# Binder edits at the surface of a Paenibacillus Knr4/Smi1-like protein

The target is a Knr4/Smi1-like domain-containing protein from Paenibacillus.

Target sequence: MHGTEELEKYLNIKIPESYIKWFSDTKDYRRYNSIILRSEHGEFIVKQWLDIKYEGLNSIGEIYTESRDQLLEGIVPIAFTDIDDYICLFYSNGRHQEPSIILWDYELALEELEEGLIHIANDFLEFTKMLIFK

Starting minibinder: MSYRERYRGMAPIPYRGEDGRIYKAYFRRDPETGDLLVEVGRYDPEDDSLEILVEYISSEGRLVPLDLLPPDIQERLRAFIERHR

Modelled complex:
């Protein structure tokens, strides 16, 4: 995917190879089926998975461009829940280190920015084990 | 039917306006016409509702007066439209 390298340059990050592979492997399922995130904070229906691309209305690059000034540093949206909260990569240990997965609670963040950050998983592989394919 | 059903498949962009209120923008490209479609509304978290203030369809150029939106939201919307014309 040539667009992945352009996105990484734009964001100055390394996107997990596990995420890229998972995204490719699940393409057909995601077209026709819901995926549910089951976490200690509850269950969330993942409404939309952003394309791993720099450009496009449904791309990680576009959504980051439009949302970056409302997010804590190192947060990169990759999907949305059915209530419009973001599922994000969080590069708390450096943009080229393995990111954690967080839920960005949009409403809490608007009241107090740091309250919007909800930890979901320590890396992408752990995150995939929390996904329920129905 | 809630506003969320209306915007299924559209990328949600929430904003906090300078007025302290929450705004949500929904946008997509119509695959048949190529039009950029944008709707912006004021979100009420008390009843999970959205009051539509702006509707934009690029081929029609119909834009409800932007002065219904805070100036910072207007500026973002204009920049977004220009980027995706």
């Amino acid at each position: 995917m040539h667009g992945t390298e352009e996105l990484e340059k734009y964001l100055n990050i390394k996107i997990p190879e596990s995420y890229i592979k998972w995204f490719s492997d699940t393409k057909d399922y995601r077209r026709y089926n819901s995926i549910i995130l089951r976490s200690e904070h509850g269950e969330f229906i993942v409404k939309q998975w952003l394309d791993i691309k720099y450009e496009g209305l449904n791309s990680i690059g576009e959504i980051y461009t439009e949302s970056r000034d409302q997010l804590l540093e190192g947060i990169v949206p990759i999907a949305f829940t059915d209530i419009d909260d973001y599922i994000c990569l969080f590069y708390s240990n450096g943009r080229h280190q393995e990111p954690s997965i967080i839920l960005w609670d949009y409403e809490l963040a608007l009241e107090e920015l740091e309250e919007g950050l909800i930890h979901i998983a320590n890396d992408f592989l752990e995150f995939t084990k929390m996904l329920i394919f129905k | 039917m809630s506003y969320r059903e209306r915007y299924r498949g559209m990328a949600p962009i929430p904003y906090r306006g300078e007025d302290g209120r929450i705004y949500k923008a929904y946008f997509r490209r119509d695959p048949e016409t190529g039009d950029l479609l944008v709707e912006v509304g004021r979100y009420d978290p008390e009843d999970d509702s959205l009051e539509i203030l702006v509707e934009y369809i690029s081929s029609e150029g119909r834009l409800v007066p932007l002065d219904l939106l805070p100036p910072d939201i207007q500026e973002r919307l204009r920049a977004f439209i220009e980027r995706h014309r």

All structures and binding effects described here are computed predictions, not experimental observations.

## The binder's first strand, loops and second helix

The first variant combines G9F, A11P and H84Y, and is predicted to bind more weakly than the reference (the best design so far, here the starting one). Binder Gly9 and Ala11 originally graze target Gln48, while binder His84 rests against target Leu57 and hydrogen-bonds to Glu62. The variant cannot be placed reliably, and no single edit can be blamed.

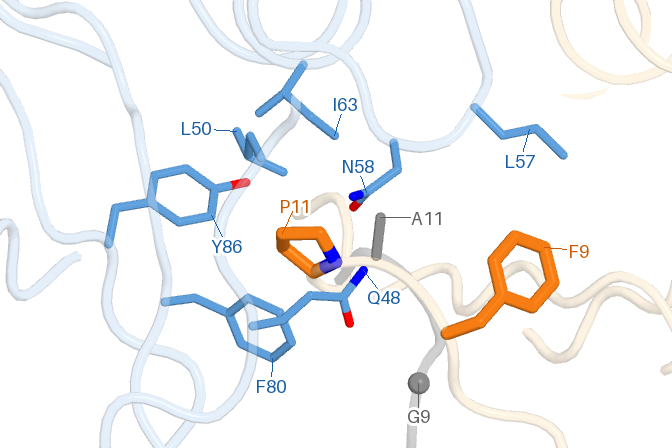
A11P and G9F near target Gln48, Leu57 and Ile63, with old side chains gray, new ones orange and target residues blue. The close-ups each come from a single predicted structure, whose polar contacts are dashed; some don't hold up in repeat predictions, and the text doesn't count them.

L66P leaves predicted binding about the same and is not kept. Neither leucine nor proline in this binder loop makes lasting contact with the target.

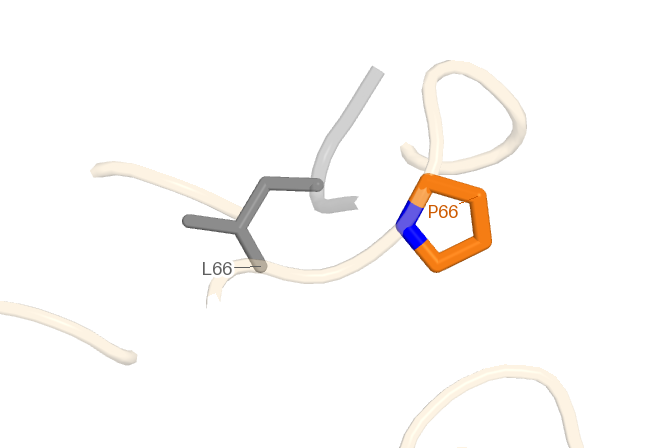
L66P, with no target residue close enough to draw.

Y15N comes out far behind in the prediction. Binder Tyr15 hydrogen-bonds to target Glu66, which the shorter asparagine may be unable to reach, although the variant's placement is too uncertain to confirm this.

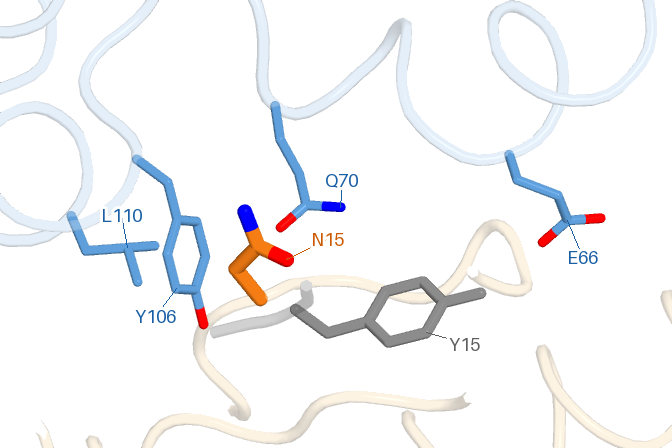
Y15N laid onto the reference pose, near target Glu66 and Gln70.

Together, L36N and R76I are disfavored by the calculation. In the reference, binder Leu36 lies against target Leu57, and binder Arg76 forms a salt bridge with target Asp69. No dependable pose emerges, but losing either the nonpolar contact or the charge pair could be costly.

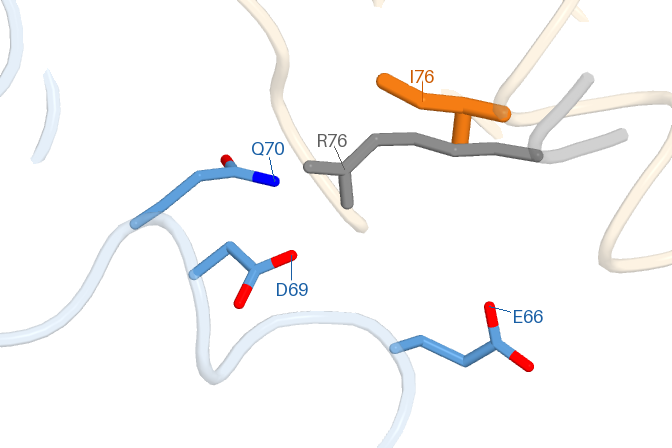
R76I beside target Glu66, Asp69 and Gln70.

With A11E, predicted affinity falls sharply. Binder Ala11 sits just within reach of target Gln48, Leu57, Asn58 and Ile63. A larger, charged side chain may fit this partly nonpolar space poorly, though its position is unresolved. The starting design remains the reference.

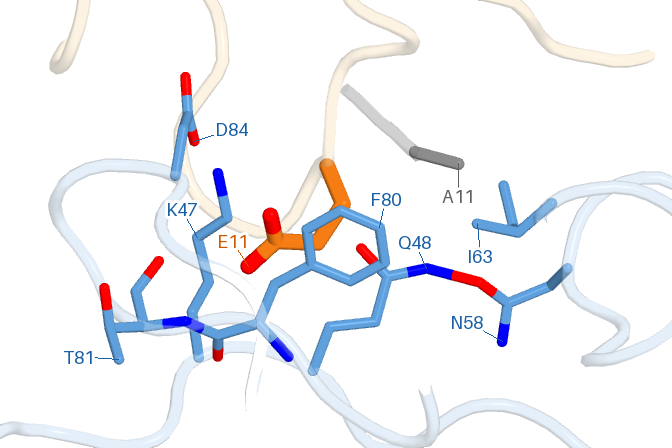
A11E laid onto the reference pose, near target Gln48, Ile63, Phe80 and Asp84.

## Around target Glu66 and Asp84

M10W, A25K and F80L together make predicted binding much stronger, and this variant becomes the reference. Binder Lys25 forms a salt bridge with target Glu66, where alanine had no stable contact. Binder Leu80 keeps phenylalanine's contact with Glu66 but gives up target Leu57 and Glu62, and binder Trp10, like methionine, only skims target Lys47 and Gln48.

Elsewhere, binder Phe27 gains packing against target Ile63 and Glu66, and binder Tyr26 against target Asp84, while binder Arg16 and Ile22 lose contact with target Gln70 and Tyr106, respectively. A positive charge plausibly suits this acidic helix, but its contribution is not isolated.

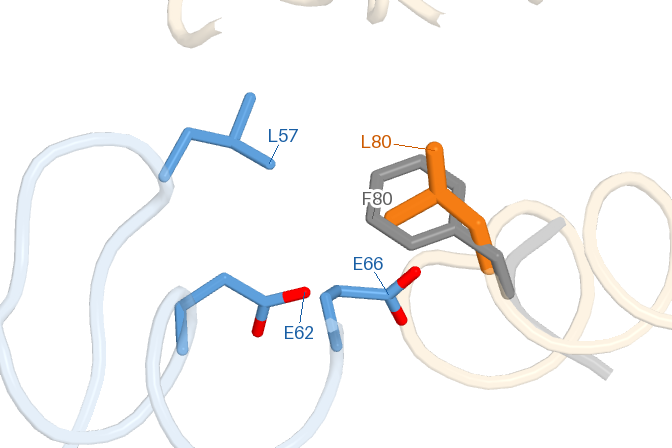
F80L beside target Leu57, Glu62 and Glu66.

R4K is computed to be roughly neutral and is not retained. Lysine still lies against target Ile83, but lacks arginine's hydrogen bond to that backbone and its salt bridge with target Asp84. A new hydrogen bond from binder Tyr43 to target Glu107 may compensate, or the lost bonds may contribute little.

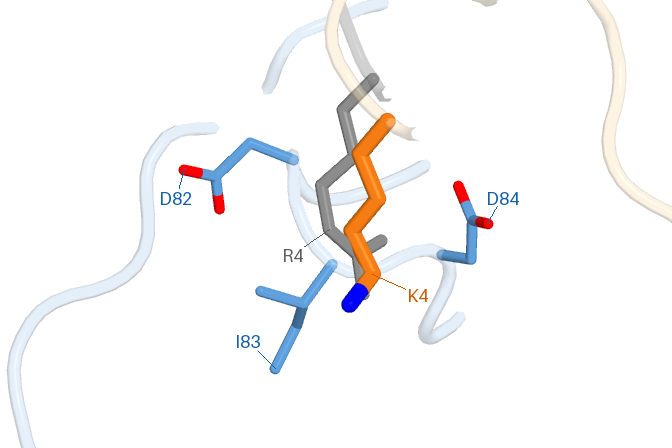
R4K beside target Asp82, Ile83 and Asp84.

The combination of Y3I, F27S and R83T comes out behind in the prediction. Binder Phe27 spans target Leu57, Glu62, Ile63 and Glu66, whereas serine only brushes Leu57 and Asn58. Binder Thr83 loses arginine's salt bridge with target Glu62 and its contact with Thr65, and binder position 3 stays peripheral. Binder Arg4 also shifts its salt bridge from target Asp84 to Asp82. Reduced coverage of the target helix is a likely cause.

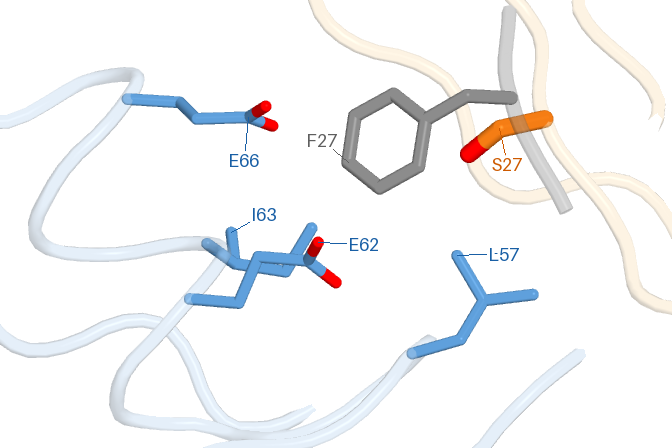
F27S facing target Leu57, Glu62, Ile63 and Glu66.

P14H raises predicted affinity and is carried forward. Proline contacts target Tyr106; histidine keeps that contact, settles against target Asp84 and hydrogen-bonds to its backbone. Binder Tyr43 also gains a hydrogen bond to target Glu107. The benefit probably reflects a ring that can both pack and donate a hydrogen bond, as proline's cannot.

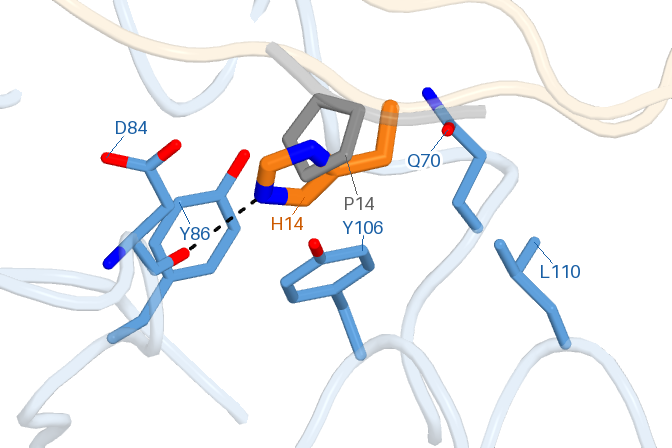
P14H among target Asp84, Tyr86 and Tyr106.

## The binder's aromatic contacts and outlying loop

A variant carrying Y7E, F27L and H84K is computed to be unfavorable. The binder adopts a different pose: its Leu27 meets target Tyr106 and its Lys84 pairs with target Glu107, leaving the Leu57 and Glu62 patch that the old residues covered. Binder Glu7 loses tyrosine's faint contact with target Lys47. The rings at binder positions 27 and 84 may therefore help set the orientation.

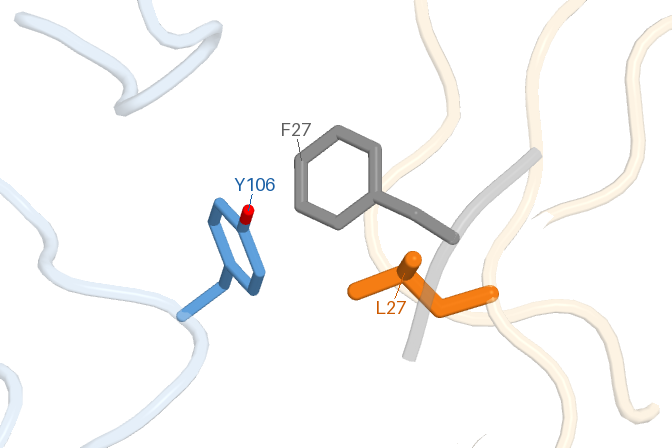
F27L near target Tyr106, with the old binder laid onto the new pose.

L66P, applied to the current reference, makes no appreciable difference to the prediction and is left out. This binder position again has no persistent target partner before or after the edit.

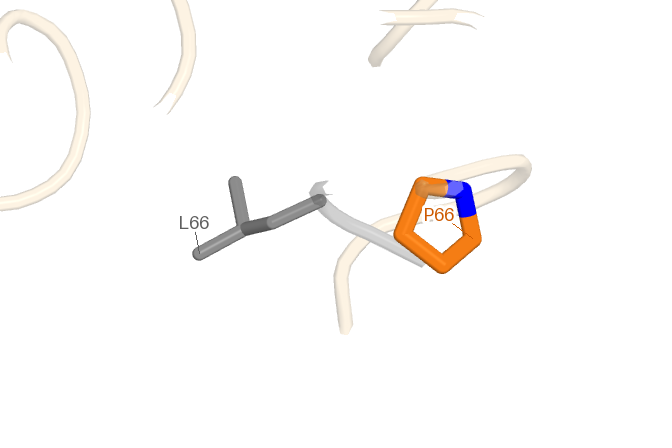
L66P in its binder loop, with no target residue in drawing range.

When Y26F is paired with L80S, predicted binding is much weaker. Binder Phe26 lacks the hydroxyl that bonded to target Asp84 and now scarcely reaches it. Binder Ser80 trades packing against target Glu66 for a hydrogen bond. Binder Ala11 and Phe27 also lose contact with target Phe80 and Ile63, respectively. New hydrogen bonds from binder residues 14 to 16 apparently do not make up for these losses.

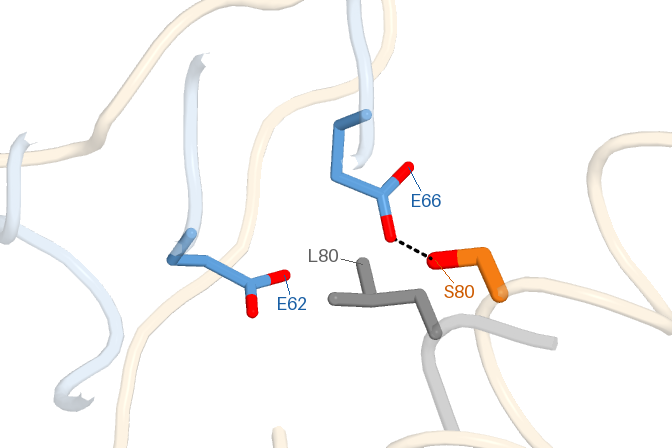
L80S beside target Glu62 and Glu66.

Y15I with P65D is favored by the calculation, and both edits enter the reference. Binder Tyr15 leans on target Gln70, whereas isoleucine only grazes Gln70 and Leu110; binder position 65 has no steady partner either way. Binder Arg16 regains its backbone hydrogen bond to Gln70 and binder Arg4 bonds to target Tyr106, while binder Lys24 loses its salt bridge with target Asp84.

The edited residues' own contacts do not explain the gain. Isoleucine may support the strand better than asparagine does. Also, unlike in the starting design, Tyr15 here has no hydrogen bond to target Glu66 to lose.

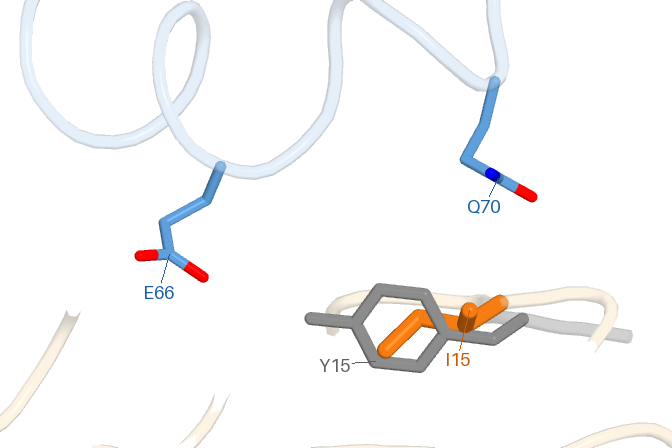
Y15I near target Glu66 and Gln70.

## The patch at target Leu57 and Glu62, and the binder's periphery

H84W lowers predicted affinity. Tryptophan preserves contact with target Leu57 but loses histidine's packing and hydrogen bond with target Glu62, suggesting that the smaller ring places its polar nitrogen better.

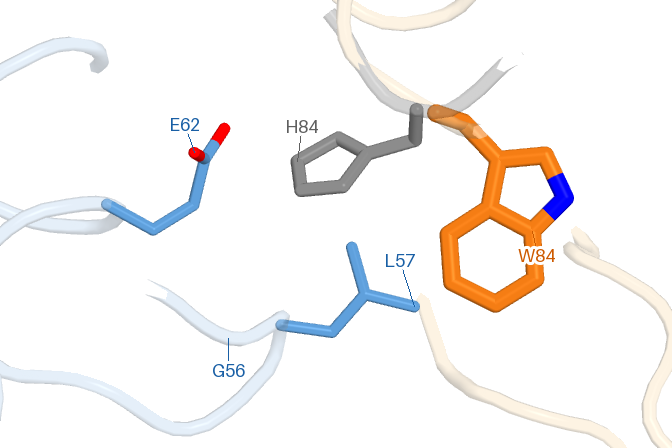
H84W beside target Gly56, Leu57 and Glu62.

L66A comes out about level in the prediction and is not adopted. Like leucine and proline at this binder position, alanine makes no sustained contact with the target.

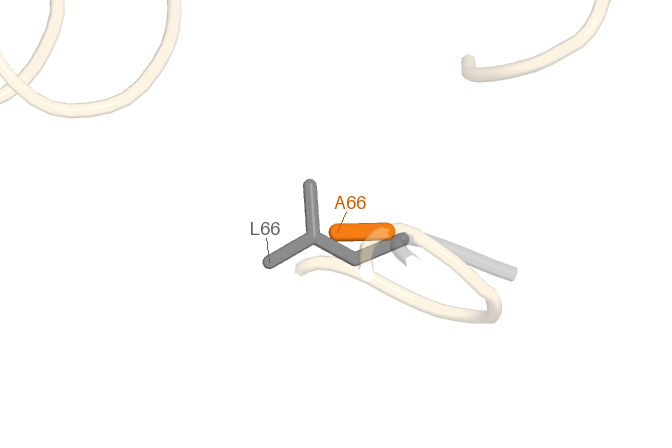
L66A, with no target residue near enough to show.

Y7H, L36F and H84P are together strongly disfavored by the calculation. Binder His7 still skims target Lys47, and binder Phe36 still meets target Leu57, but binder Pro84 loses histidine's hold on Leu57 and Glu62 and may distort the helix end. Binder Arg4 loses its bonds to target Asp84 and Tyr106, and binder Phe27 its contact with target Glu66, although binder Lys24 pairs with Asp84 again. The proline is a plausible cause, but is not tested alone.

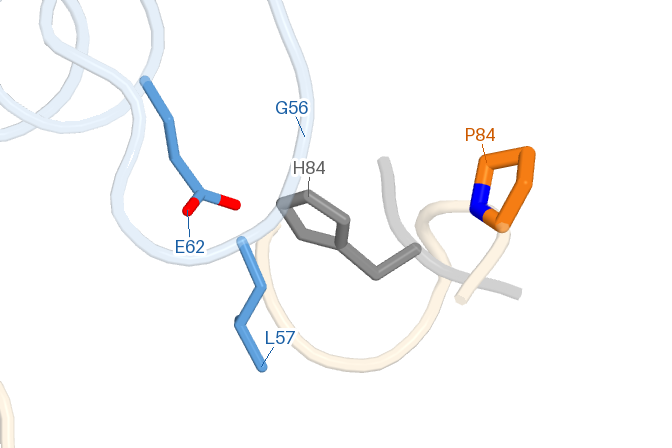
H84P beside target Gly56, Leu57 and Glu62.

## What the predictions favor at this interface

The best design carries M10W, P14H, Y15I, A25K, P65D and F80L. It comes out far ahead of the start in the prediction, with a confidently modelled interface.

Final sequence: MSYRERYRGWAPIHIRGEDGRIYKKYFRRDPETGDLLVEVGRYDPEDDSLEILVEYISSEGRLVDLDLLPPDIQERLRALIERHR

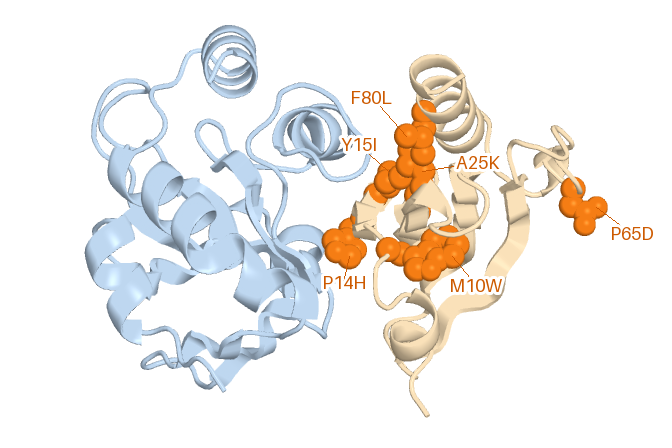
The final complex, with the target pale blue, the binder pale orange and side chains that differ from the start as orange spheres.

The predictions favor a binder that combines close packing with positive charges and hydrogen-bond donors facing the target's acidic residues. Along target Glu62, Glu66 and Asp69, binder Lys25, Arg76 and Arg83 supply the charges. Binder Phe27, Leu36 and Leu80 provide nonpolar bulk over target Leu57, Ile63 and Glu66. Support for these positions comes from combined edits, while a single edit favors histidine over tryptophan at binder position 84, beside target Glu62.

Around target Asp84 and Tyr106, the calculation favors rings that also hydrogen-bond: binder His14 and, less certainly, Tyr26. Binder position 11 appears best kept small and uncharged, and position 15 accommodates tyrosine or isoleucine. Binder position 4 accepts arginine or lysine, and position 66 is indifferent to the edits tried.

The predictions argue against glutamate at binder position 11, asparagine at 15 and replacement of His84. Variants that put small polar residues at binder positions 27, 36 or 80 also fall behind, even where new hydrogen bonds appear.